Designing a minibinder for a DUF1883 domain-containing protein

The target is a DUF1883 domain-containing protein with this sequence: MAHSFSYTHYDLDMQRAGTVIEITLSAIANVRLMSHGNFDLFKNARQHKFLGGVAKQSPVRLKIPDNGHWHVVVDMEGHPGKAESSIKAVPAAPQKPVQRFSAAS

The starting binder has this sequence: SRIRTARALLIRLMEEAFRERLKKEGPEFGEQKMKPYSQARLIIRKVAEETEGKGLSAEELVEYLKNWLKENNAPKEVVKALMEVIEKVLAAQ

Predicted structure:
Amino acid sequence: MAHSFSYTHYDLDMQRAGTVIEITLSAIANVRLMSHGNFDLFKNARQHKFLGGVAKQSPVRLKIPDNGHWHVVVDMEGHPGKAESSIKAVPAAPQKPVQRFSAAS
Amino acid sequence: SRIRTARALLIRLMEEAFRERLKKEGPEFGEQKMKPYSQARLIIRKVAEETEGKGLSAEELVEYLKNWLKENNAPKEVVKALMEVIEKVLAAQ
């Protein structure tokens, strides 16, 4: 049974600063772009930092601020229903291909 | 059973609090820190996962949650929010 506490996790692997993460949503949802360390804190219900918030429009775009291992989490923050989501990474350098991701969990 | 009912009530109360908070928050899209009610929700999820299938009584579940909060140095605001919910669950028995 789907629980309102569930979330969709996208492991973006290593990303370069300036890459734009584009998240497409079927409904209002909460979006968190987190460094690997902050994602670990999130998983353990600890205070953490993220980029994002409640997205009332789609698509939303978030820029990777630093080279590193990054994650996106999408959830409903207790709202009933479910948001379908998809994610792509658009590199700043136009010769690099757009990446697409499958949900990790 | 009473154990599953107490757990379900705790989860429902926190979900309802988060629904109202989400409606009231003016979204600042950008750099964010996790807010106290969001953290409380994640803690309840974590505790629910850790205690699933263990057959804890309501009192045992509350004790587990209190120990979890202490061991993980949960912020005072978060502890306060959770203790208010815990008190309601215990009074319902």

All structures and binding outcomes here are computational estimates, and none has been measured.

Q: Round 1 takes the starting binder as the baseline, meaning the best design so far. Would R45F be worth keeping?

A: No, predicted binding declines. The mutation trades a positive charge in the binder's second helix for an aromatic ring. Neither version can be placed reliably on the target, so contacts cannot explain the difference. Arg45 stays.

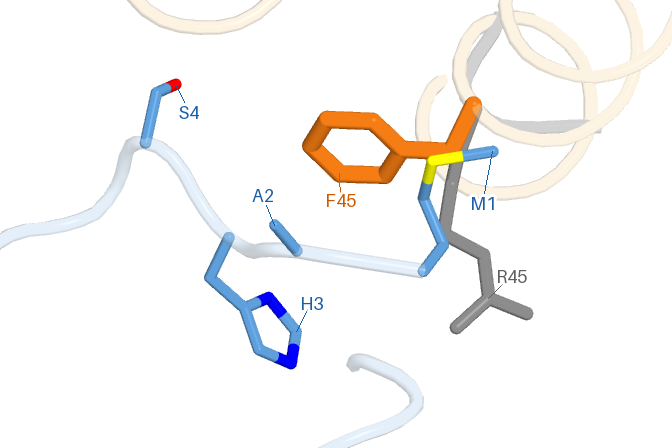
R45F near target Met1, Ala2, His3 and Ser4, with the old binder overlaid on the new pose, the old side chain gray, the new one orange and target residues blue. The close-ups each come from a single predicted structure, whose polar contacts are dashed; the text follows the consensus of the predictions, so the two can differ.

Q: Round 2 tries R45E. Is it good or bad for binding?

A: Bad, the prediction says. Glutamate reverses the charge at the same position, and again there is no dependable picture of the complex to interpret. The baseline is unchanged.

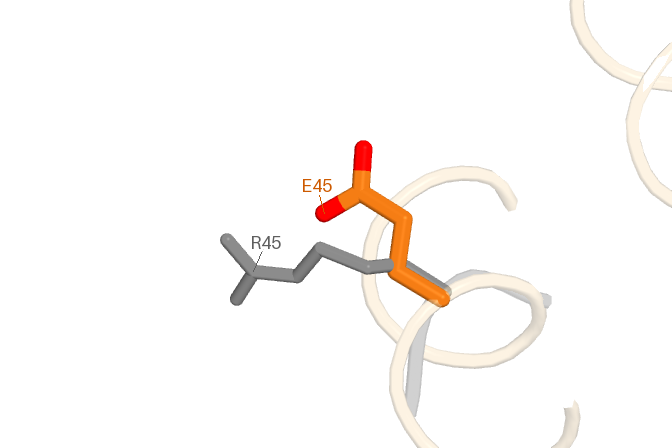
R45E, with the old binder overlaid on the new pose and no target residue near enough to draw.

Q: True or false for round 3: R19F would cost the binder some of its binding.

A: True, modelled binding drops. A hydrophobic ring replaces an arginine in the first helix, but the binder's placement remains uncertain and the cause is unknown. Arg19 is retained.

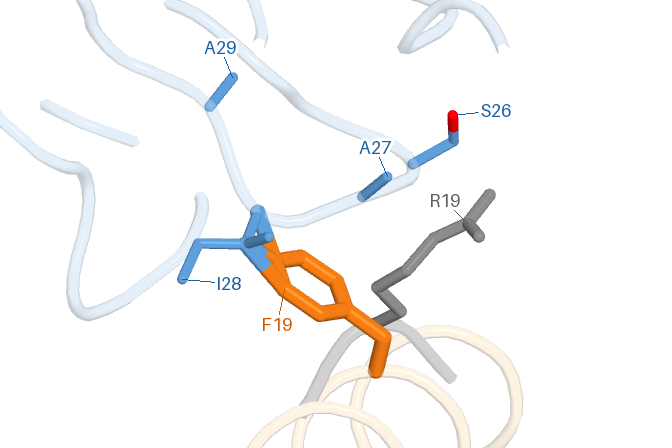
R19F near target Ser26, Ala27, Ile28 and Ala29, with the old binder overlaid on the new pose.

Q: After L42V in round 4, does the binder attach better than before?

A: No, it is predicted to attach less well, so Leu42 stays in the binder's second helix. Valine is shorter and less suited to helices, which may matter, but there are no trustworthy contacts to compare.

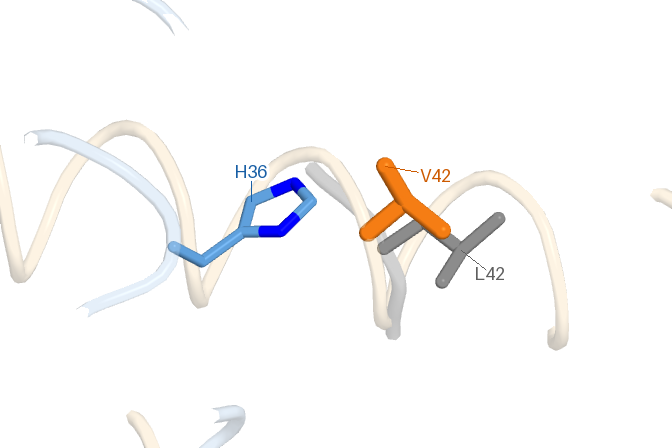
L42V near target His36, with the old binder overlaid on the new pose.

Q: Is F18R, in round 5, a gain-of-affinity mutation?

A: Yes, predicted affinity improves greatly. The binder, previously without a clear placement, now settles on the target, with Arg18 in its first helix resting against target loop residues Glu77 and His79. A long, positive side chain plausibly suits this acidic, polar spot better than phenylalanine does, although no salt bridge is seen from Arg18. F18R joins the baseline.

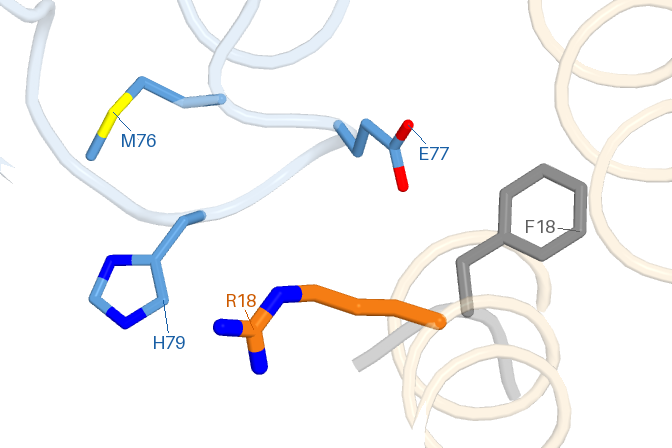
F18R beside target Met76, Glu77 and His79.

Q: In round 6, is it true that K33E would impair recognition of the target?

A: Not true; computed recognition stays about steady. Lys33, in a binder loop, has no consistent partner, whereas Glu33 lies against target Lys49. Elsewhere, binder Arg41 comes near the like-charged target Arg32, and binder Lys46 loses touch with target Ala45. These changes may offset one another, and the mutation is not kept.

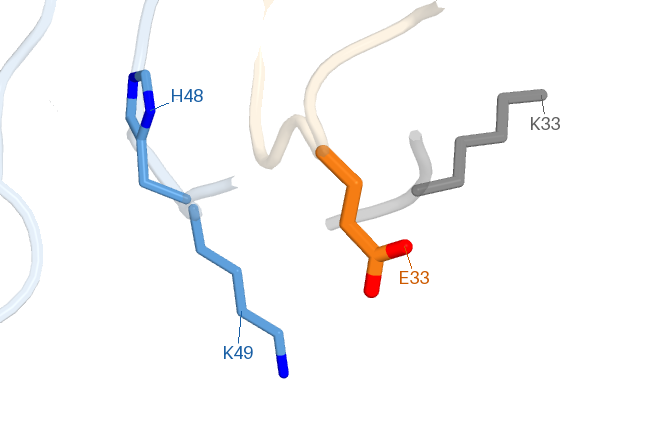
K33E beside target His48 and Lys49.

Q: If round 7's I43T were adopted, would it help binding?

A: No, predicted binding declines sharply. Ile43, in the binder's second helix, only grazes target Ala45, yet with threonine the binder has no reliable placement. So slight a contact hardly explains the loss; perhaps isoleucine supports the binder's own fold. It stays.

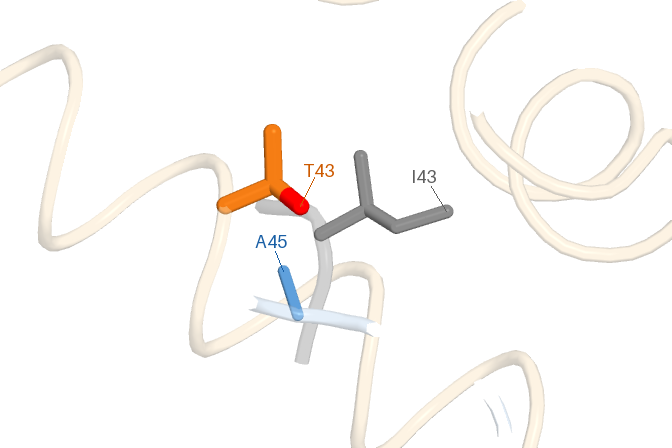
I43T beside target Ala45.

Q: Good or bad for binding in round 8: R45Q?

A: Bad, by a wide predicted margin. In the current baseline, binder Arg45 forms a salt bridge with target Asp75, hydrogen-bonds to the backbone of target Phe5 and lies against Phe5 and Tyr7, despite the nearby positive charge of target Arg32. Glutamine merely brushes the two aromatic residues, and binder Lys46 loses its contact with target Ala45. The site appears to need arginine's reach and charge, consistent with the earlier results for phenylalanine and glutamate. Arg45 remains.

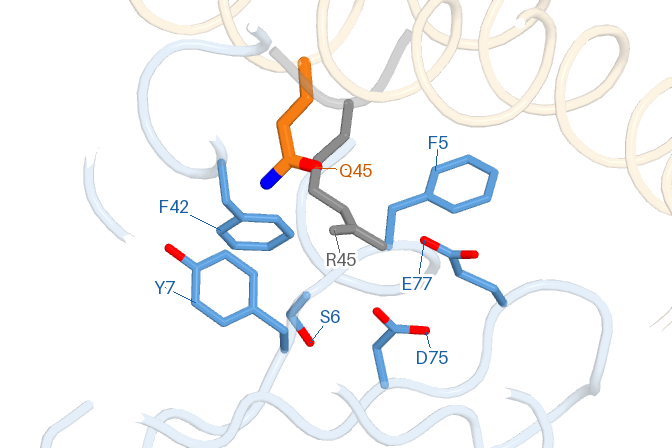
R45Q among target Phe5, Ser6, Tyr7, Phe42, Asp75 and Glu77.

Q: True or false for round 9: P27V would weaken binding.

A: False; modelled binding is about the same. Valine meets target Val54 from this binder loop, just as proline does. Binder Arg41 replaces Arg45 as the like charge near target Arg32, and binder Arg7 loses contact with target Met1. The baseline keeps Pro27.

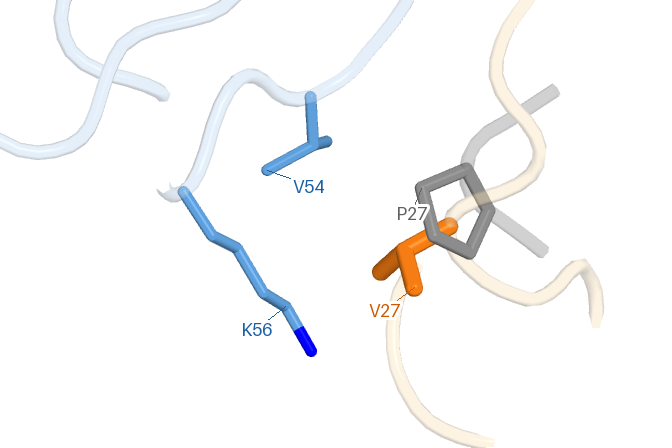
P27V beside target Val54 and Lys56.

Q: With P27L in round 10, does the binder attach better?

A: No, it is expected to attach about as before. Leucine only skims target Val54 and Lys56, and binder Arg45 is no longer close to target Arg32. Loosening proline's contact with Val54 seems to cost little. The baseline stands.

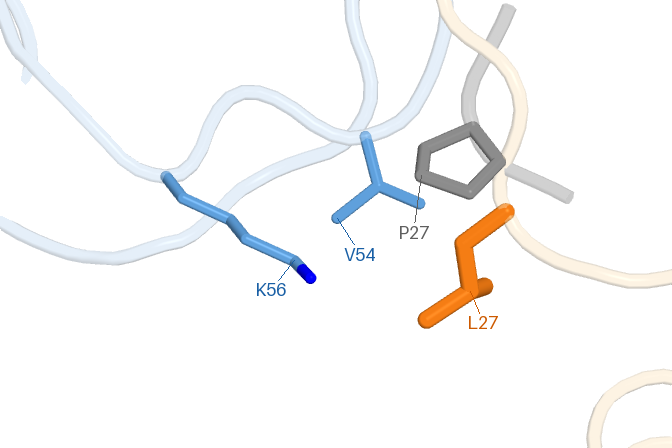
P27L beside target Val54 and Lys56.

Q: Does K46D, in round 11, bring a gain in affinity?

A: No, it greatly reduces predicted affinity. Lys46, in the binder's second helix, rests against target Ala45, and with aspartate the complex is no longer well defined. Either the reversed charge or the shorter side chain could be responsible. The mutation is dropped.

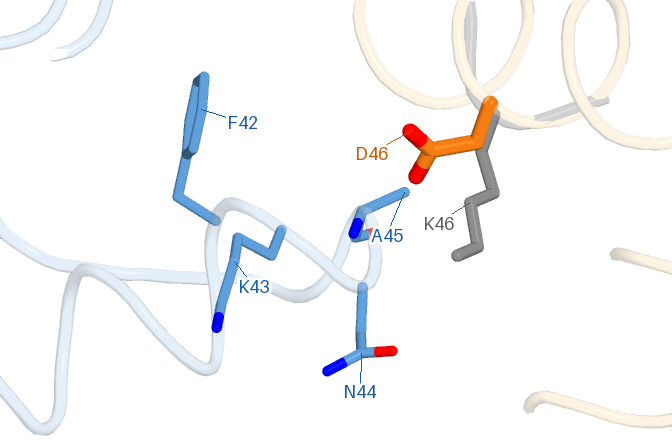
K46D near target Phe42, Lys43, Asn44 and Ala45, with the variant overlaid on the earlier design's pose.

Q: The statement for round 12 is that K46S would impair recognition of the target. True?

A: True, and severely so in the prediction. Serine also leaves the binder without a dependable placement. Since serine is uncharged, a negative charge cannot explain both losses. More likely, lysine's long reach toward target Ala45, its positive charge or its greater preference for helices is needed. Lys46 stays.

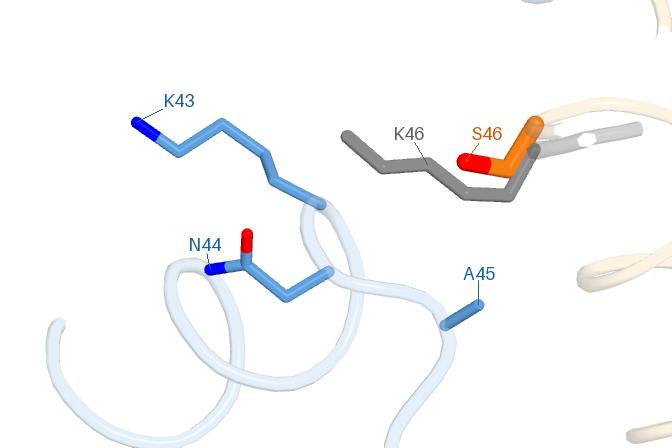
K46S beside target Lys43, Asn44 and Ala45.

Q: Would the pair P27Y/R41I be worth keeping in round 13?

A: Yes, predicted binding improves. Binder Tyr27 preserves proline's contact with target Val54. In the binder's second helix, Arg41 lies against target Glu77, forming a salt bridge and a hydrogen bond to its backbone, whereas Ile41 has no lasting target contact. Binder Arg21 also loses touch with Glu77. These losses do not explain the gain, and neither mutation is tested alone, so neither can take the credit. Both enter the baseline.

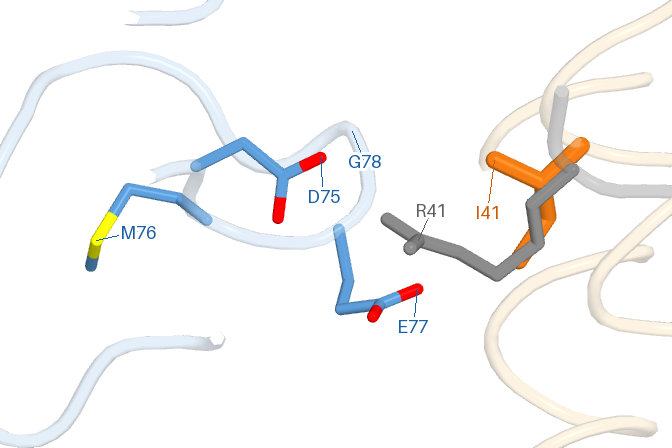
R41I beside target Asp75, Met76, Glu77 and Gly78.

Q: Round 14 tries M34P. Good or bad for binding?

A: Good, according to the prediction. Met34, in a binder loop, touches target Gln47 and His48 and shares a backbone hydrogen bond with His48. Proline gives up that bond and sits against target His48 and Phe50. Elsewhere, binder Leu22 now meets target Gly78 and His79, and binder Ser38 hydrogen-bonds to target Glu77. Proline's rigid ring may hold the loop in a shape that seats the neighboring helices better. M34P is carried forward.

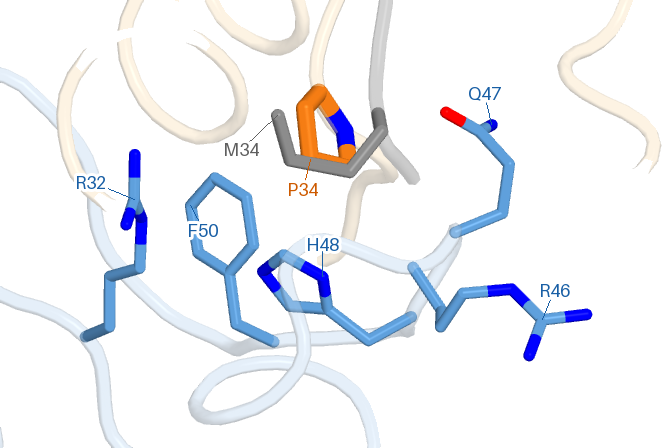
M34P among target Arg32, Arg46, Gln47, His48 and Phe50.

Q: True or false for round 15: N72W would cost the binder some binding.

A: True, and the computed loss is large. Asn72, in the binder's third helix, makes only glancing contact with target Arg46. With tryptophan, the binder's placement becomes uncertain. The bulky ring might crowd the interface edge or disturb the fold, but the contacts do not settle this. Asn72 is retained.

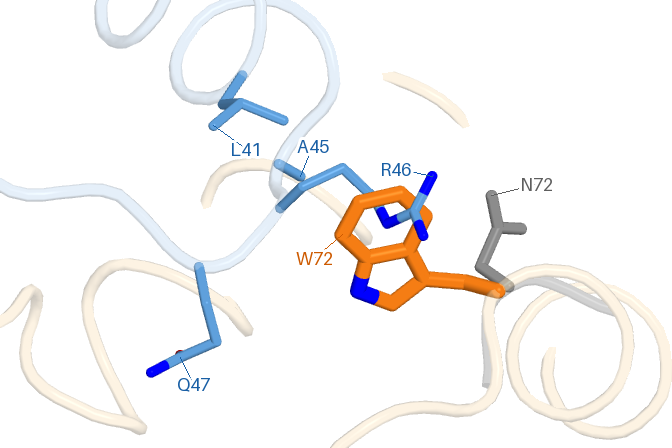
N72W near target Leu41, Ala45, Arg46 and Gln47, with the variant overlaid on the earlier design's pose.

Q: After Y27Q in round 16, does the binder hold the target better?

A: No, its predicted hold is much the same. Binder Tyr27 now lies against target Val54, Lys56 and His79. Glutamine keeps Val54, loses His79 and hydrogen-bonds to Lys56. Binder Ile11 gains contact with target Phe5, while binder Leu42 parts from target Arg32. The exchange looks roughly even, and Tyr27 stays.

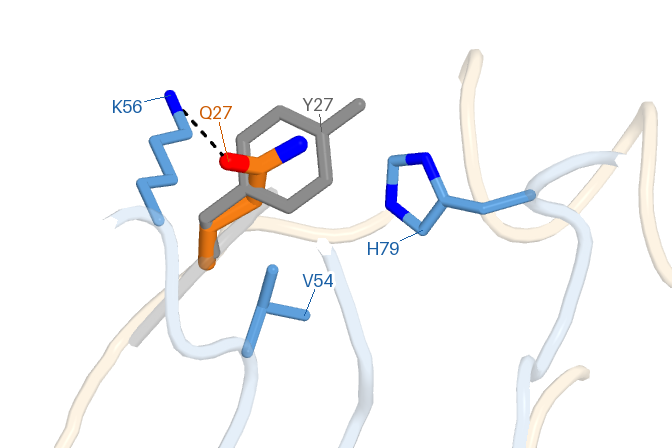
Y27Q beside target Val54, Lys56 and His79.

Q: Is Y27K, in round 17, a gain-of-affinity mutation?

A: No, modelled affinity is essentially unchanged, although lysine keeps none of tyrosine's contacts with target Val54, Lys56 and His79 in any steady way. Together with valine, leucine and glutamine, this suggests that binder position 27 contributes little even when it touches the target. The baseline is left as it is.

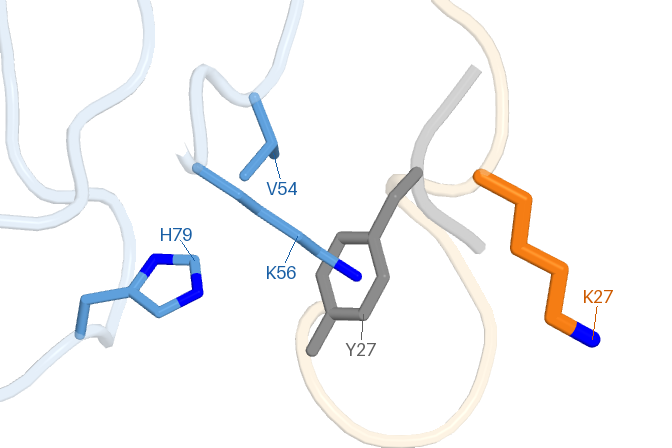
Y27K beside target Val54, Lys56 and His79.

Q: In round 18, is it true that K33S/Q39A would impair recognition of the target?

A: True, predicted recognition is greatly impaired. Binder Lys33 rests on target Lys49 in this baseline, while serine only brushes target Gln47. Gln39, in the binder's second helix, hydrogen-bonds to the backbone of target Ala45, which alanine's side chain cannot do. Binder Arg18, Leu22 and Phe29 also lose contact with target Gly78, His79 and Val54, respectively. The missing hydrogen bond may let the binder shift, but the effects of the two mutations cannot be separated. Neither is kept.

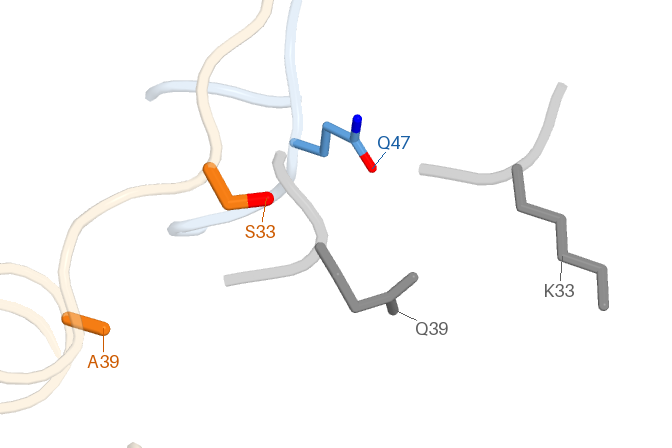
K33S/Q39A near target Gln47, with the old binder overlaid on the new pose.

The best design overall is the one from round 14, carrying F18R/P27Y/M34P/R41I. It is predicted to bind far better than the start, with a confidently modelled interface.

Its sequence is: SRIRTARALLIRLMEEARRERLKKEGYEFGEQKPKPYSQAILIIRKVAEETEGKGLSAEELVEYLKNWLKENNAPKEVVKALMEVIEKVLAAQ

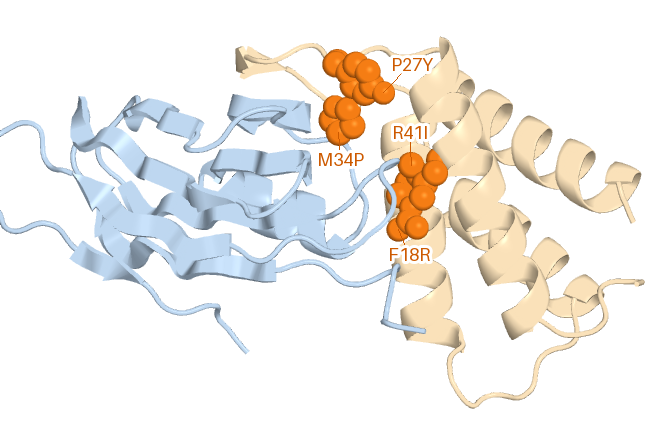
The whole final complex, with the target pale blue, the binder pale orange and the side chains of F18R/P27Y/M34P/R41I as orange spheres.

The predictions favor a binder with arginine at positions 18 and 45. Arg18 ends up against target Ser4 and Gly78, with a hydrogen bond to the Ser4 backbone, while Arg45 pairs with target Asp75 and lies against Phe5 and Tyr7. Nearby, target Glu77 takes a salt bridge from binder Arg21 and a hydrogen bond from binder Ser38. Around target Ala45, the favored arrangement has a long lysine at binder position 46, leucine at 42 and, less certainly, a hydrogen-bonding glutamine at 39.

Along the target strand that runs from Phe50 to Ala55, the modelled binder pairs its backbone at Gly30 and Gln32 with target Gly52 and Phe50. Its aromatic Phe29 covers a hydrophobic patch that includes target Val31, Val54, Val60 and Leu62, though no round tests these three binder positions. A rigid proline is favored at binder position 34, beside target His48 and Phe50. Binder position 27 accepts varied side chains, and position 41 can do without its salt bridge, at least alongside Tyr27.

The predictions argue against replacing binder Arg45, shortening Lys46, putting polar threonine in place of Ile43, adding tryptophan's bulk at position 72, or trimming Lys33 and Gln39 together.